The target is a possible transcriptional regulator from Actinomycetes.

Target sequence: MGGPSGVSERAFTRRFLREVGVSPAAWRLRARLLAAIPMLRSQPVTRVASTLGYASPAAFSFAFSREFGMAPSAAGRREDTHR

Starting antibody Fv, with VH and VL each numbered sequentially: VH: QVQLVQSGAEVKKPGSSVKVSCKASGGTFSSNIISWVRQAPGQGLEWMGWIMPGSGTTNYAQKFQGRVIITADESSNTAYMELNSLKSEDTAVYYCAKEAPPRRIGGFPDRPGGFAIWGQGTMVTVSS VL: DIVLTQTPLSLPVSLGDQASISCRSSQSLLDARGYTTLHWYLQKPGQSPKLLIYKVSNRFSGVPDRFSGSGSGTDFTLKISRVEAEDLGVYFCSQLSDDGTSTFGAGTKLELK

Modelled complex:
Amino acid sequence: MGGPSGVSERAFTRRFLREVGVSPAAWRLRARLLAAIPMLRSQPVTRVASTLGYASPAAFSFAFSREFGMAPSAAGRREDTHR
Amino acid sequence: QVQLVQSGAEVKKPGSSVKVSCKASGGTFSSNIISWVRQAPGQGLEWMGWIMPGSGTTNYAQKFQGRVIITADESSNTAYMELNSLKSEDTAVYYCAKEAPPRRIGGFPDRPGGFAIWGQGTMVTVSS
Amino acid sequence: DIVLTQTPLSLPVSLGDQASISCRSSQSLLDARGYTTLHWYLQKPGQSPKLLIYKVSNRFSGVPDRFSGSGSGTDFTLKISRVEAEDLGVYFCSQLSDDGTSTFGAGTKLELK
């Protein structure tokens, strides 16, 4: 995130601190888990867990649920077209 | 706030199975993880596994893999732990437990960690 | 396969004594957020365990300030500055990993001399 991101980094950091008040390490974990949401719409939980570097689908599911308060399968199933 | 209430004591014969229930009240059941921990008389605590009730996802301790089945029923807010092929060594108090709810639901979760909420325990005695 | 080793297994005291209980982990307990996930419980006779200290040094709600936790790396200590009768029972250290797996120490029985 270089170049004009200097202003973007400052704005991102300010929004980040305002909304959550936690360390960059904790926020990087949340950002990784947020990236899972679009992946879950088209990929099984096992594939998403592996792609994101989790040791197991259970480990991913545990972290995801603690972060967002819902199961990964629920996040991927919303708005299913074949209802 | 959140309470966990377990089924009553059981006496079982070796080779049989037991199914202990854990009913949760208060808080959100489907998104919370319920863990099971046992304690043999005069012994320490031993983690058995957990369930995520909304998805049915489980994770079991290796020692119990193949003998333990943890399930949940969202309509009754109840988790179950079934232990098969019982032996006398399985005589223990069985607890369900969970972490405290997060303080910032909707923002970043801030959880203490560890098991803040425990059921009252269910004594399971395995004897001839 | 995280192993927690508690010492001593039995700790006889007089009321008013300072008590100290040690827990050693076979490996680092740092989680993905940078917290050390070492917790302490008290189990009084006939009761379920109760959480006392979480993440090494944080007292859980309602826990008196005579309880304090410390440690770093793999070595951790629970201290009670002045033992009261209500503090008698078995103390367990525990860890809760990023995948929700948990292990417990064997326990330390705090009992009157």
């Amino acid at each position: 995130m270089g170049g004009p991101s200097g202003v973007s980094e400052r704005a991102f950091t300010r929004r980040f601190l305002r909304e959550v008040g936690v360390s960059p390490a904790a926020w990087r974990l949340r950002a990784r888990l947020l990236a899972a949401i679009p992946m879950l719409r088209s990929q099984p939980v096992t594939r998403v867990a592996s792609t994101l570097g989790y040791a197991s689908p259970a480990a991913f599911s545990f972290a995801f649920s603690r972060e967002f308060g819902m199961a990964p399968s629920a996040a991927g199933r919303r708005e299913d077209t074949h209802r | 706030q959140v309470q966990l209430v377990q089924s009553g004591a059981e006496v079982k014969k070796p080779g049989s199975s037991v199914k202990v229930s854990c009913k949760a009240s208060g808080g959100t059941f489907s998104s919370n993880i319920i863990s099971w921990v046992r304690q043999a008389p005069g012994q320490g605590l031993e983690w058995m596994g957990w369930i995520m009730p909304g998805s049915g996802t489980t994770n079991y301790a290796q020692k119990f893999q193949g003998r333990v089945i943890i399930t949940a029923d969202e309509s009754s807010n109840t988790a179950y732990m079934e232990l098969n092929s019982l032996k006398s060594e399985d005589t223990a108090v069985y607890y369900c437990a969970k972490e405290a709810p997060p303080r910032r639901i909707g923002g970043f979760p801030d959880r203490p960690g560890g098991f803040a909420i425990w059921g009252q325990g269910t004594m399971v005695t395995v004897s001839s | 396969d995280i192993v927690l080793t508690q010492t001593p297994l039995s700790l006889p005291v007089s009321l008013g004594d300072q008590a100290s209980i040690s827990c050693r982990s076979s490996q680092s307990l740092l989680d993905a957020r940078g917290y050390t996930t070492l917790h302490w419980y008290l189990q009084k006779p006939g009761q379920s365990p109760k959480l006392l200290i979480y993440k090494v040094s944080n007292r859980f709600s309602g826990v008196p300030d005579r309880f304090s936790g410390s440690g770093s790396g793999t070595d951790f200590t629970l201290k009670i500055s002045r033992v009261e009768a209500e503090d008698l029972g078995v103390y367990f250290c525990s860890q809760l990993s990023d995948d929700g797996t948990s292990t417990f120490g064997a326990g330390t029985k705090l009992e009157l001399k």

The structures and effects on binding that follow are a model's best guesses, and none has been measured.

## Mutant 1: VL D99Y

We begin in CDR-L3, where VL Asp99 rests against target Ala59. The predicted effect of tyrosine on affinity is detrimental, so the starting design remains our baseline. The mutant cannot be placed reliably on the target, which leaves us no contacts to interpret.

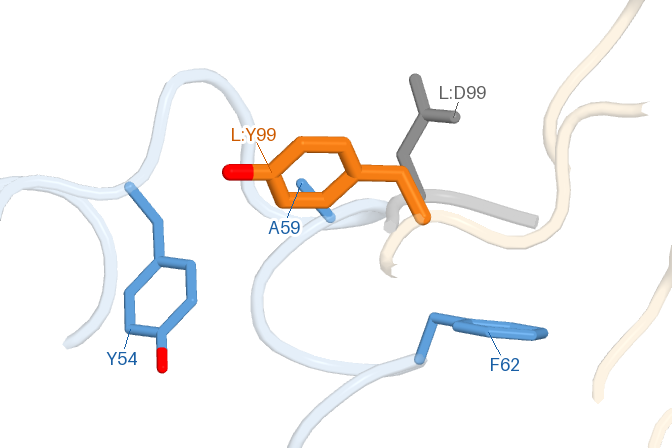
VL D99Y near target Tyr54, Ala59 and Phe62, with the old side chain gray, the new one orange and the target's residues blue. Dashes in these pictures mark polar contacts in a single prediction; the discussion ignores those that don't recur across predictions.

## Mutant 2: VL G100F

Next door, VL Gly100 just grazes target Phe62. It would seem that phenylalanine leaves predicted affinity lower, and we keep the baseline. Again no dependable pose emerges. Perhaps the ring lacks room, or the loop needs glycine's flexibility.

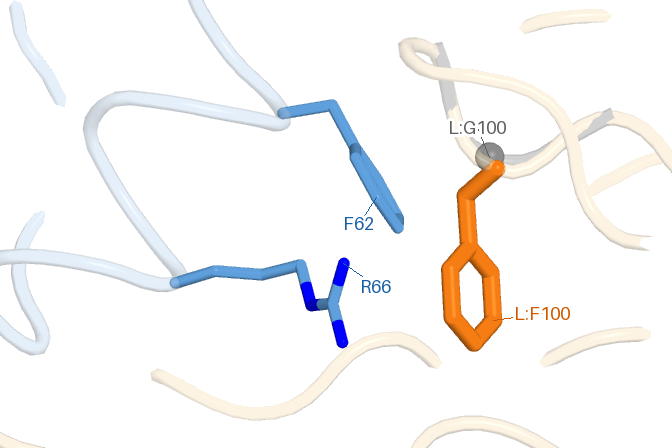
VL G100F laid onto the earlier design's pose, beside target Phe62 and Arg66.

## Mutant 3: VH S55G/R111T

In CDR-H2, VH Ser55 brushes target Ala71 and Ser73. In CDR-H3, VH Arg111 lies against target Arg66, positive charge beside positive charge. Relative to the baseline, the pair strengthens the modelled association and becomes the new baseline.

The VH Gly55 backbone now hydrogen-bonds to target Ser73, while VH Thr111 hardly reaches Arg66. Elsewhere, VH Thr57 meets target Ser61 and VH Arg104 bonds to the target's Glu67 backbone, though VL Arg33 comes close to Arg66. Relieved repulsion and the new bonds could all help; we cannot credit either mutation alone.

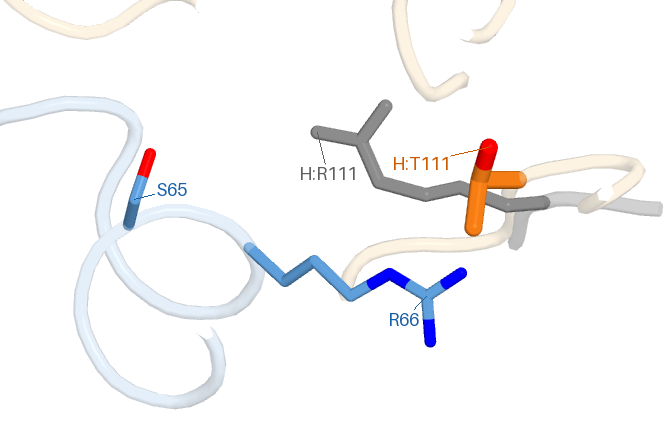
VH R111T beside target Ser65 and Arg66.

## Mutant 4: VH G55S/P109L

This mutant restores serine at VH 55, where glycine bonds to target Ser73, and replaces VH Pro109, which sits against target Arg66 and Glu67. With both in place, the antibody is predicted to bind more loosely, so neither is kept.

The Ser73 bond disappears, as do the recent gains at VH Thr57 and Arg104, and VH Leu109 touches target Phe68 instead. The lost bonds may be responsible, or CDR-H3 may miss proline's rigidity.

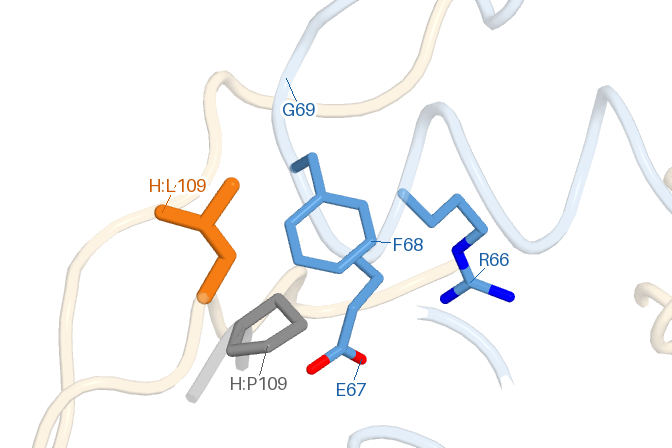
VH P109L with target Arg66, Glu67, Phe68 and Gly69.

## Mutant 5: VH T57S

VH Thr57, in CDR-H2, nestles against target Ala58 and Ser61. With serine, predicted binding moves downward, and threonine stays. Serine gains a hydrogen bond to Ser61 but gives up the packing, suggesting that threonine's methyl group is worth more here.

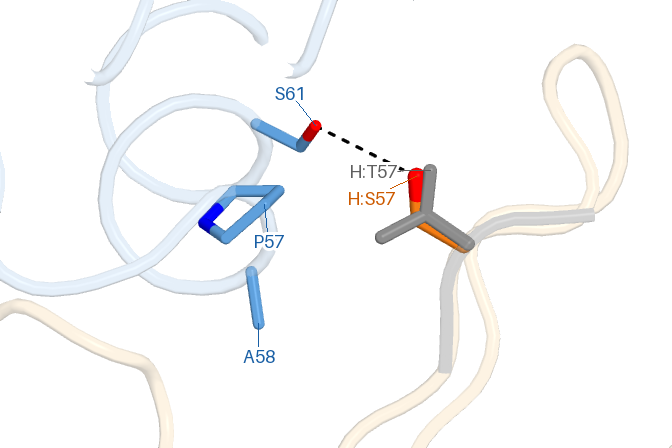
VH T57S beside target Pro57, Ala58 and Ser61.

## Mutant 6: VH T111F

We return to VH Thr111, which scarcely contacts target Arg66. The computed effect of phenylalanine on affinity is beneficial, and we carry it forward.

The ring lies against Arg66, plausibly restoring contact without the original repulsion; aromatic rings often pair well with arginine. VH Ser31 also gains a bond to the target's Met70 backbone. Meanwhile, VH Arg104 leaves the like-charged target Arg30 and loses its bond to Glu67, and the VH Gly107 bond to Arg30 goes too.

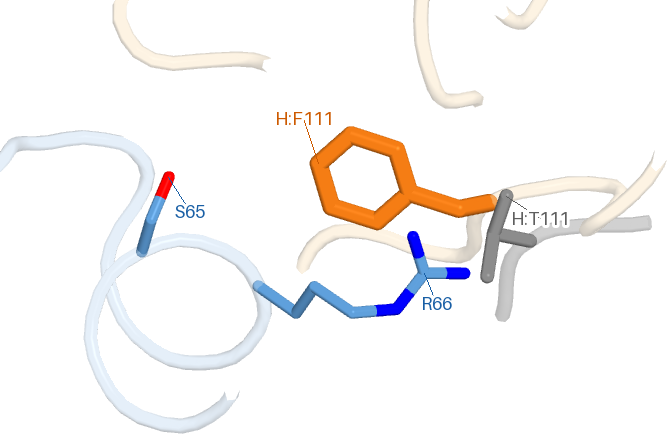
VH T111F beside target Ser65 and Arg66.

## Mutant 7: VH G113N with VL G100D

Two CDR3 glycines change together: VH Gly113, which skims target Arg66, and VL Gly100, at the edge of target Phe62. Predicted affinity comes out much lower, and the baseline stands. The pose is too uncertain to read. Either loop may depend on glycine's small size or backbone freedom.

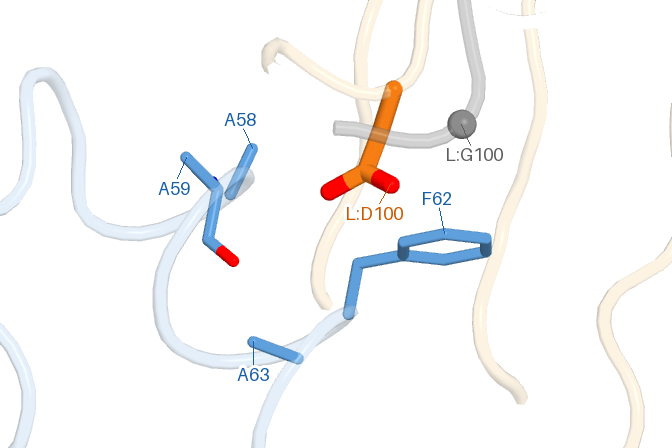
VL G100D laid onto the earlier design's pose, near target Ala58, Ala59, Phe62 and Ala63.

## Mutant 8: VH S31T with VL G34P

VH Ser31, in CDR-H1, bonds through its backbone to target Ser65, bonds to the backbones of Gly69 and Met70, and touches Met70 and Ala71. VL Gly34, in CDR-L1, lightly meets target Ala25. The pair greatly weakens the modelled association and is dropped.

VH Thr31 keeps the Ser65 bond and some packing but loses the other bonds. VL Pro34 grazes target Ala26. Although VL Tyr35 picks up target Leu29, VL Arg33 loses both that contact and its salt bridge to target Glu67. Proline may reshape CDR-L1, but either mutation could be costly.

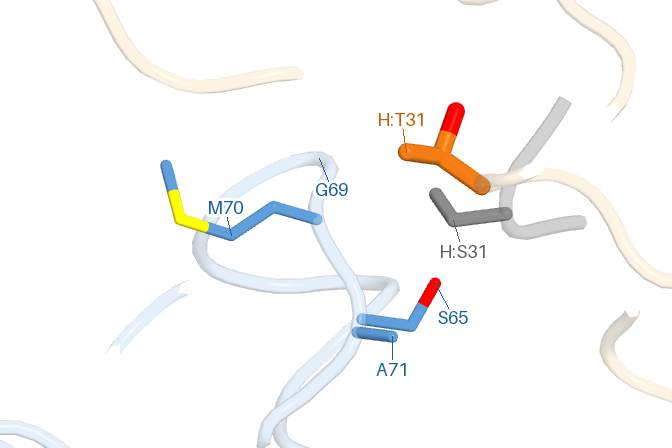
VH S31T with target Ser65, Gly69, Met70 and Ala71.

## Mutant 9: VL D99Y

VL Asp99 still touches target Ala59, and tyrosine is now tried on the current baseline. The mutant is expected to bind more loosely, so aspartate stays. This time we can see tyrosine against Ala59: a larger side chain with no new partner.

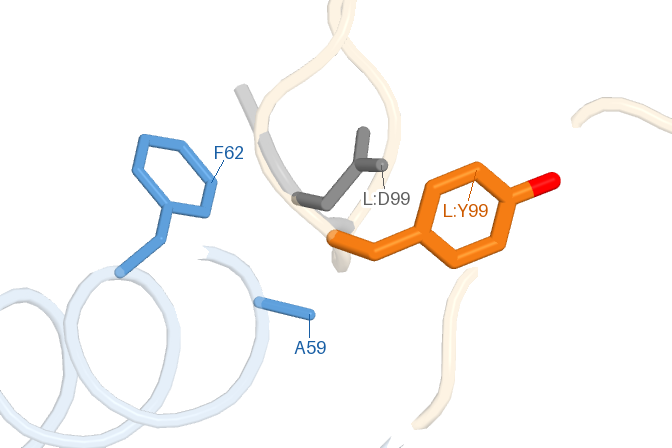
VL D99Y beside target Ala59 and Phe62.

## Mutant 10: VH G54R with VL A32H

VH Gly54, in CDR-H2, brushes target Ala71 and Ser73, while VL Ala32, in CDR-L1, brushes target Ala25, Ala26 and Leu29. The direction of predicted binding is downward, and we keep neither mutation.

Both new residues find partners. VH Arg54 contacts target Ala71 and Ala74, with a backbone bond to Ser73; VL His32 contacts target Leu29 and bonds to Glu67. VH Pro109 also reaches target Gly69. However, VH Ile33 leaves target Phe62, VL Arg33 leaves Leu29, and VL Asp99 leaves Ala59. These contacts give no clear explanation.

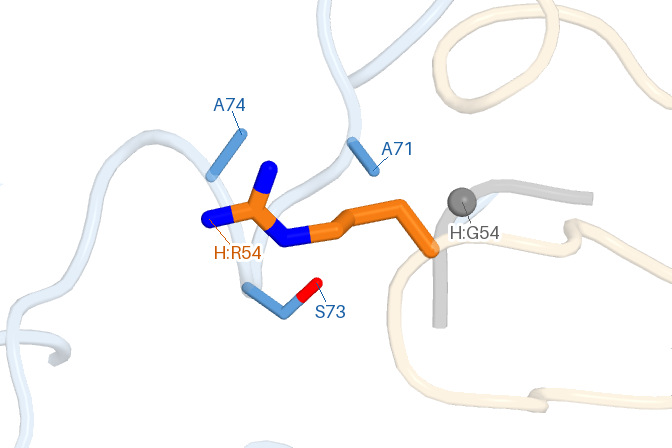
VH G54R with target Ala71, Ser73 and Ala74.

## Mutant 11: VL D99L

Now leucine replaces VL Asp99, opposite target Ala59. The expected effect on affinity is unfavorable, and the baseline holds. Like tyrosine, leucine keeps the same contact, so the contacts do not explain the loss. This position may simply prefer a small polar residue.

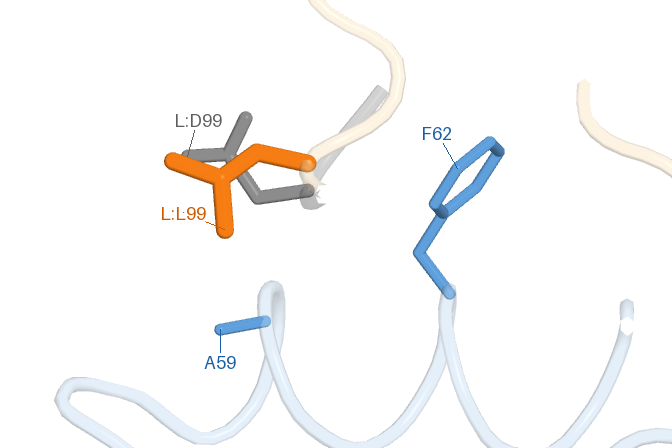
VL D99L beside target Ala59 and Phe62.

## Mutant 12: VH N59G/F108G

VH Asn59 rests on target Ala58, and VH Phe108, in CDR-H3, on target Arg30. It would seem that two glycines leave computed affinity far lower, so both are discarded.

VH Gly59 makes no lasting contact, and VH Gly108 only skims target Arg30 and Glu67. The antibody shifts: VH Ser31 loses its hold on target Ser65 and Met70, while VH Met52 meets Met70. One or both missing side chains probably help seat the antibody.

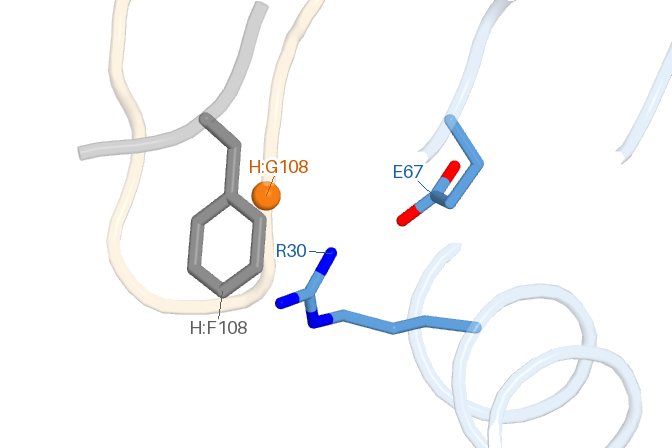
VH F108G near target Arg30 and Glu67.

## Mutant 13: VH S31R

Here VH Ser31, with its bonds to target Ser65, Gly69 and Met70, changes alone. Relative to the baseline, arginine weakens the predicted association and is set aside. Those bonds vanish, and its charge lands near target Arg78. A snug polar fit appears to be traded for repulsion.

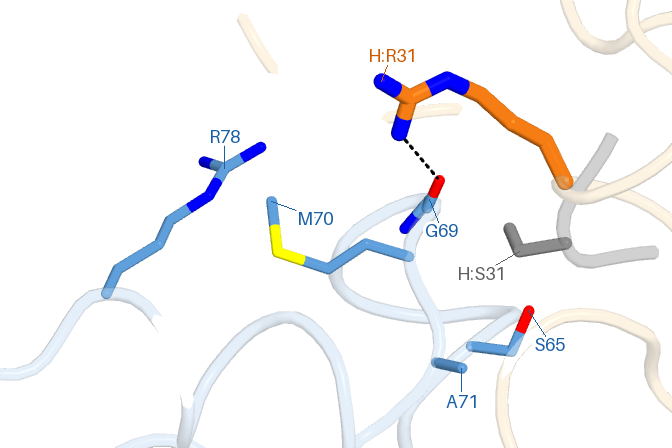
VH S31R with target Ser65, Gly69, Met70, Ala71 and Arg78.

## Mutant 14: VL G100L

Leucine replaces VL Gly100 at the rim of target Phe62. This mutant is predicted to bind much more loosely, and glycine stays. No trustworthy pose results, as with phenylalanine and the aspartate-containing pair, which suggests a need for minimal bulk or a flexible backbone.

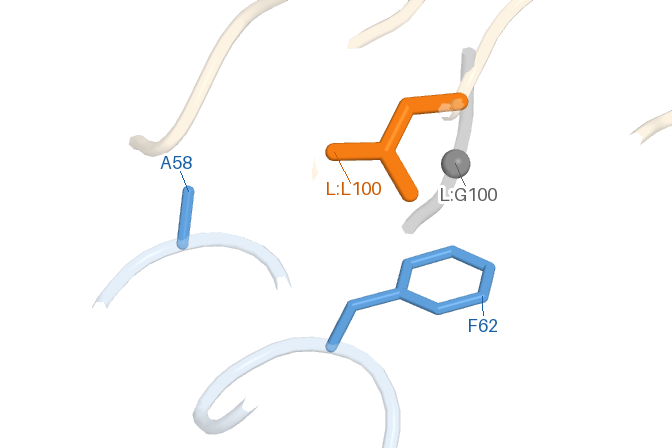
VL G100L near target Ala58 and Phe62.

## Mutant 15: VH G54D

VH Gly54, in faint contact with target Ala71 and Ser73, becomes aspartate. Predicted binding moves upward, giving us a new baseline.

VH Asp54 sits against Ala71, bonds to Ser73 through both backbone and side chain, and forms a salt bridge with target Arg77. VH Pro109 gains target Gly69, and VH Phe111 gains Ser65. The VH Ser31 bond to Met70 is lost, along with the VH Ile33 and VL Asp99 contacts. The arginine-containing mutant lost those last two as well, so complementary charge is a plausible difference.

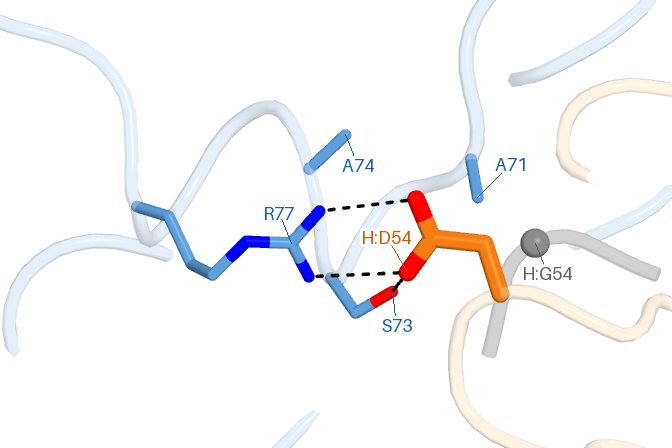
VH G54D with target Ala71, Ser73, Ala74 and Arg77.

## Mutant 16: VH S31Y

VH Ser31 now touches target Met70 and keeps its backbone bond to Ser65. The predicted effect of tyrosine on affinity is detrimental, so serine remains. The ring covers target Gly69, Met70 and Ala71, and VH Ile33 regains Phe62, but the Ser65 bond goes. Extra packing apparently cannot replace serine's close fit.

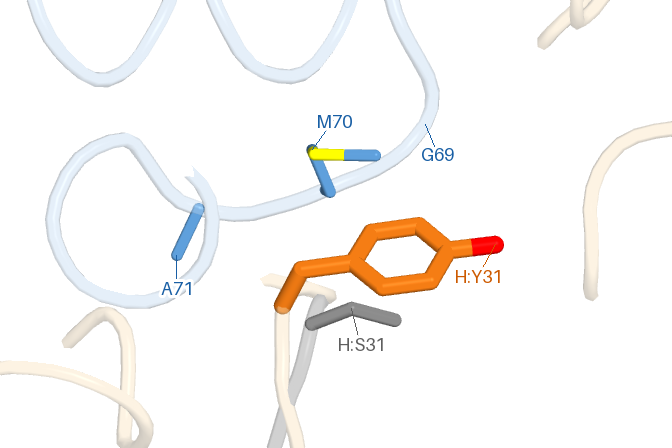
VH S31Y with target Gly69, Met70 and Ala71.

## What this target wants

The best design is mutant 15, which carries VH G54D/S55G/R111F and an unchanged VL. It is predicted to bind far better than the start, with moderate confidence in the modelled interface.

Final sequence: VH: QVQLVQSGAEVKKPGSSVKVSCKASGGTFSSNIISWVRQAPGQGLEWMGWIMPDGGTTNYAQKFQGRVIITADESSNTAYMELNSLKSEDTAVYYCAKEAPPRRIGGFPDFPGGFAIWGQGTMVTVSS VL: DIVLTQTPLSLPVSLGDQASISCRSSQSLLDARGYTTLHWYLQKPGQSPKLLIYKVSNRFSGVPDRFSGSGSGTDFTLKISRVEAEDLGVYFCSQLSDDGTSTFGAGTKLELK

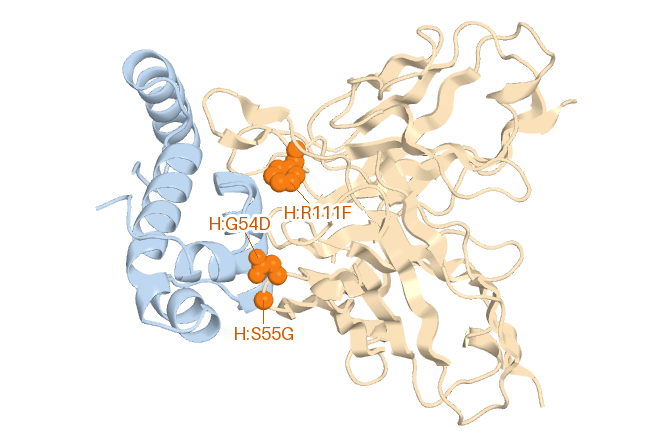
The final complex, with the target pale blue, the antibody pale orange and side chains that differ from the start as orange spheres.

The predictions favor answering the target's arginines with acids and aromatic rings: VH Asp54 at Arg77, VH Glu99 and Phe111 at Arg66, and VH Phe108 at Arg30. A positive charge suits VL 33, opposite target Glu67.

They favor small residues where hydrogen bonds need a close approach, with VH Ser31 at target Ser65 and VH Gly55 at Ser73. Between these sites and target Ala58, VH Trp50, Met52, Thr57 and Asn59 supply packing, and VL Leu96 joins Trp50 on target Phe62. Of those packing residues, only Thr57 was changed alone, and its methyl appears useful.

The predictions argue against positive charges at VH 31 and probably VH 111, bulk at VH 31, large hydrophobic residues at VL 99, and replacing VL Gly100. VH Pro109, Gly113 and VL Gly34 also look best left alone, though each was changed only alongside another mutation.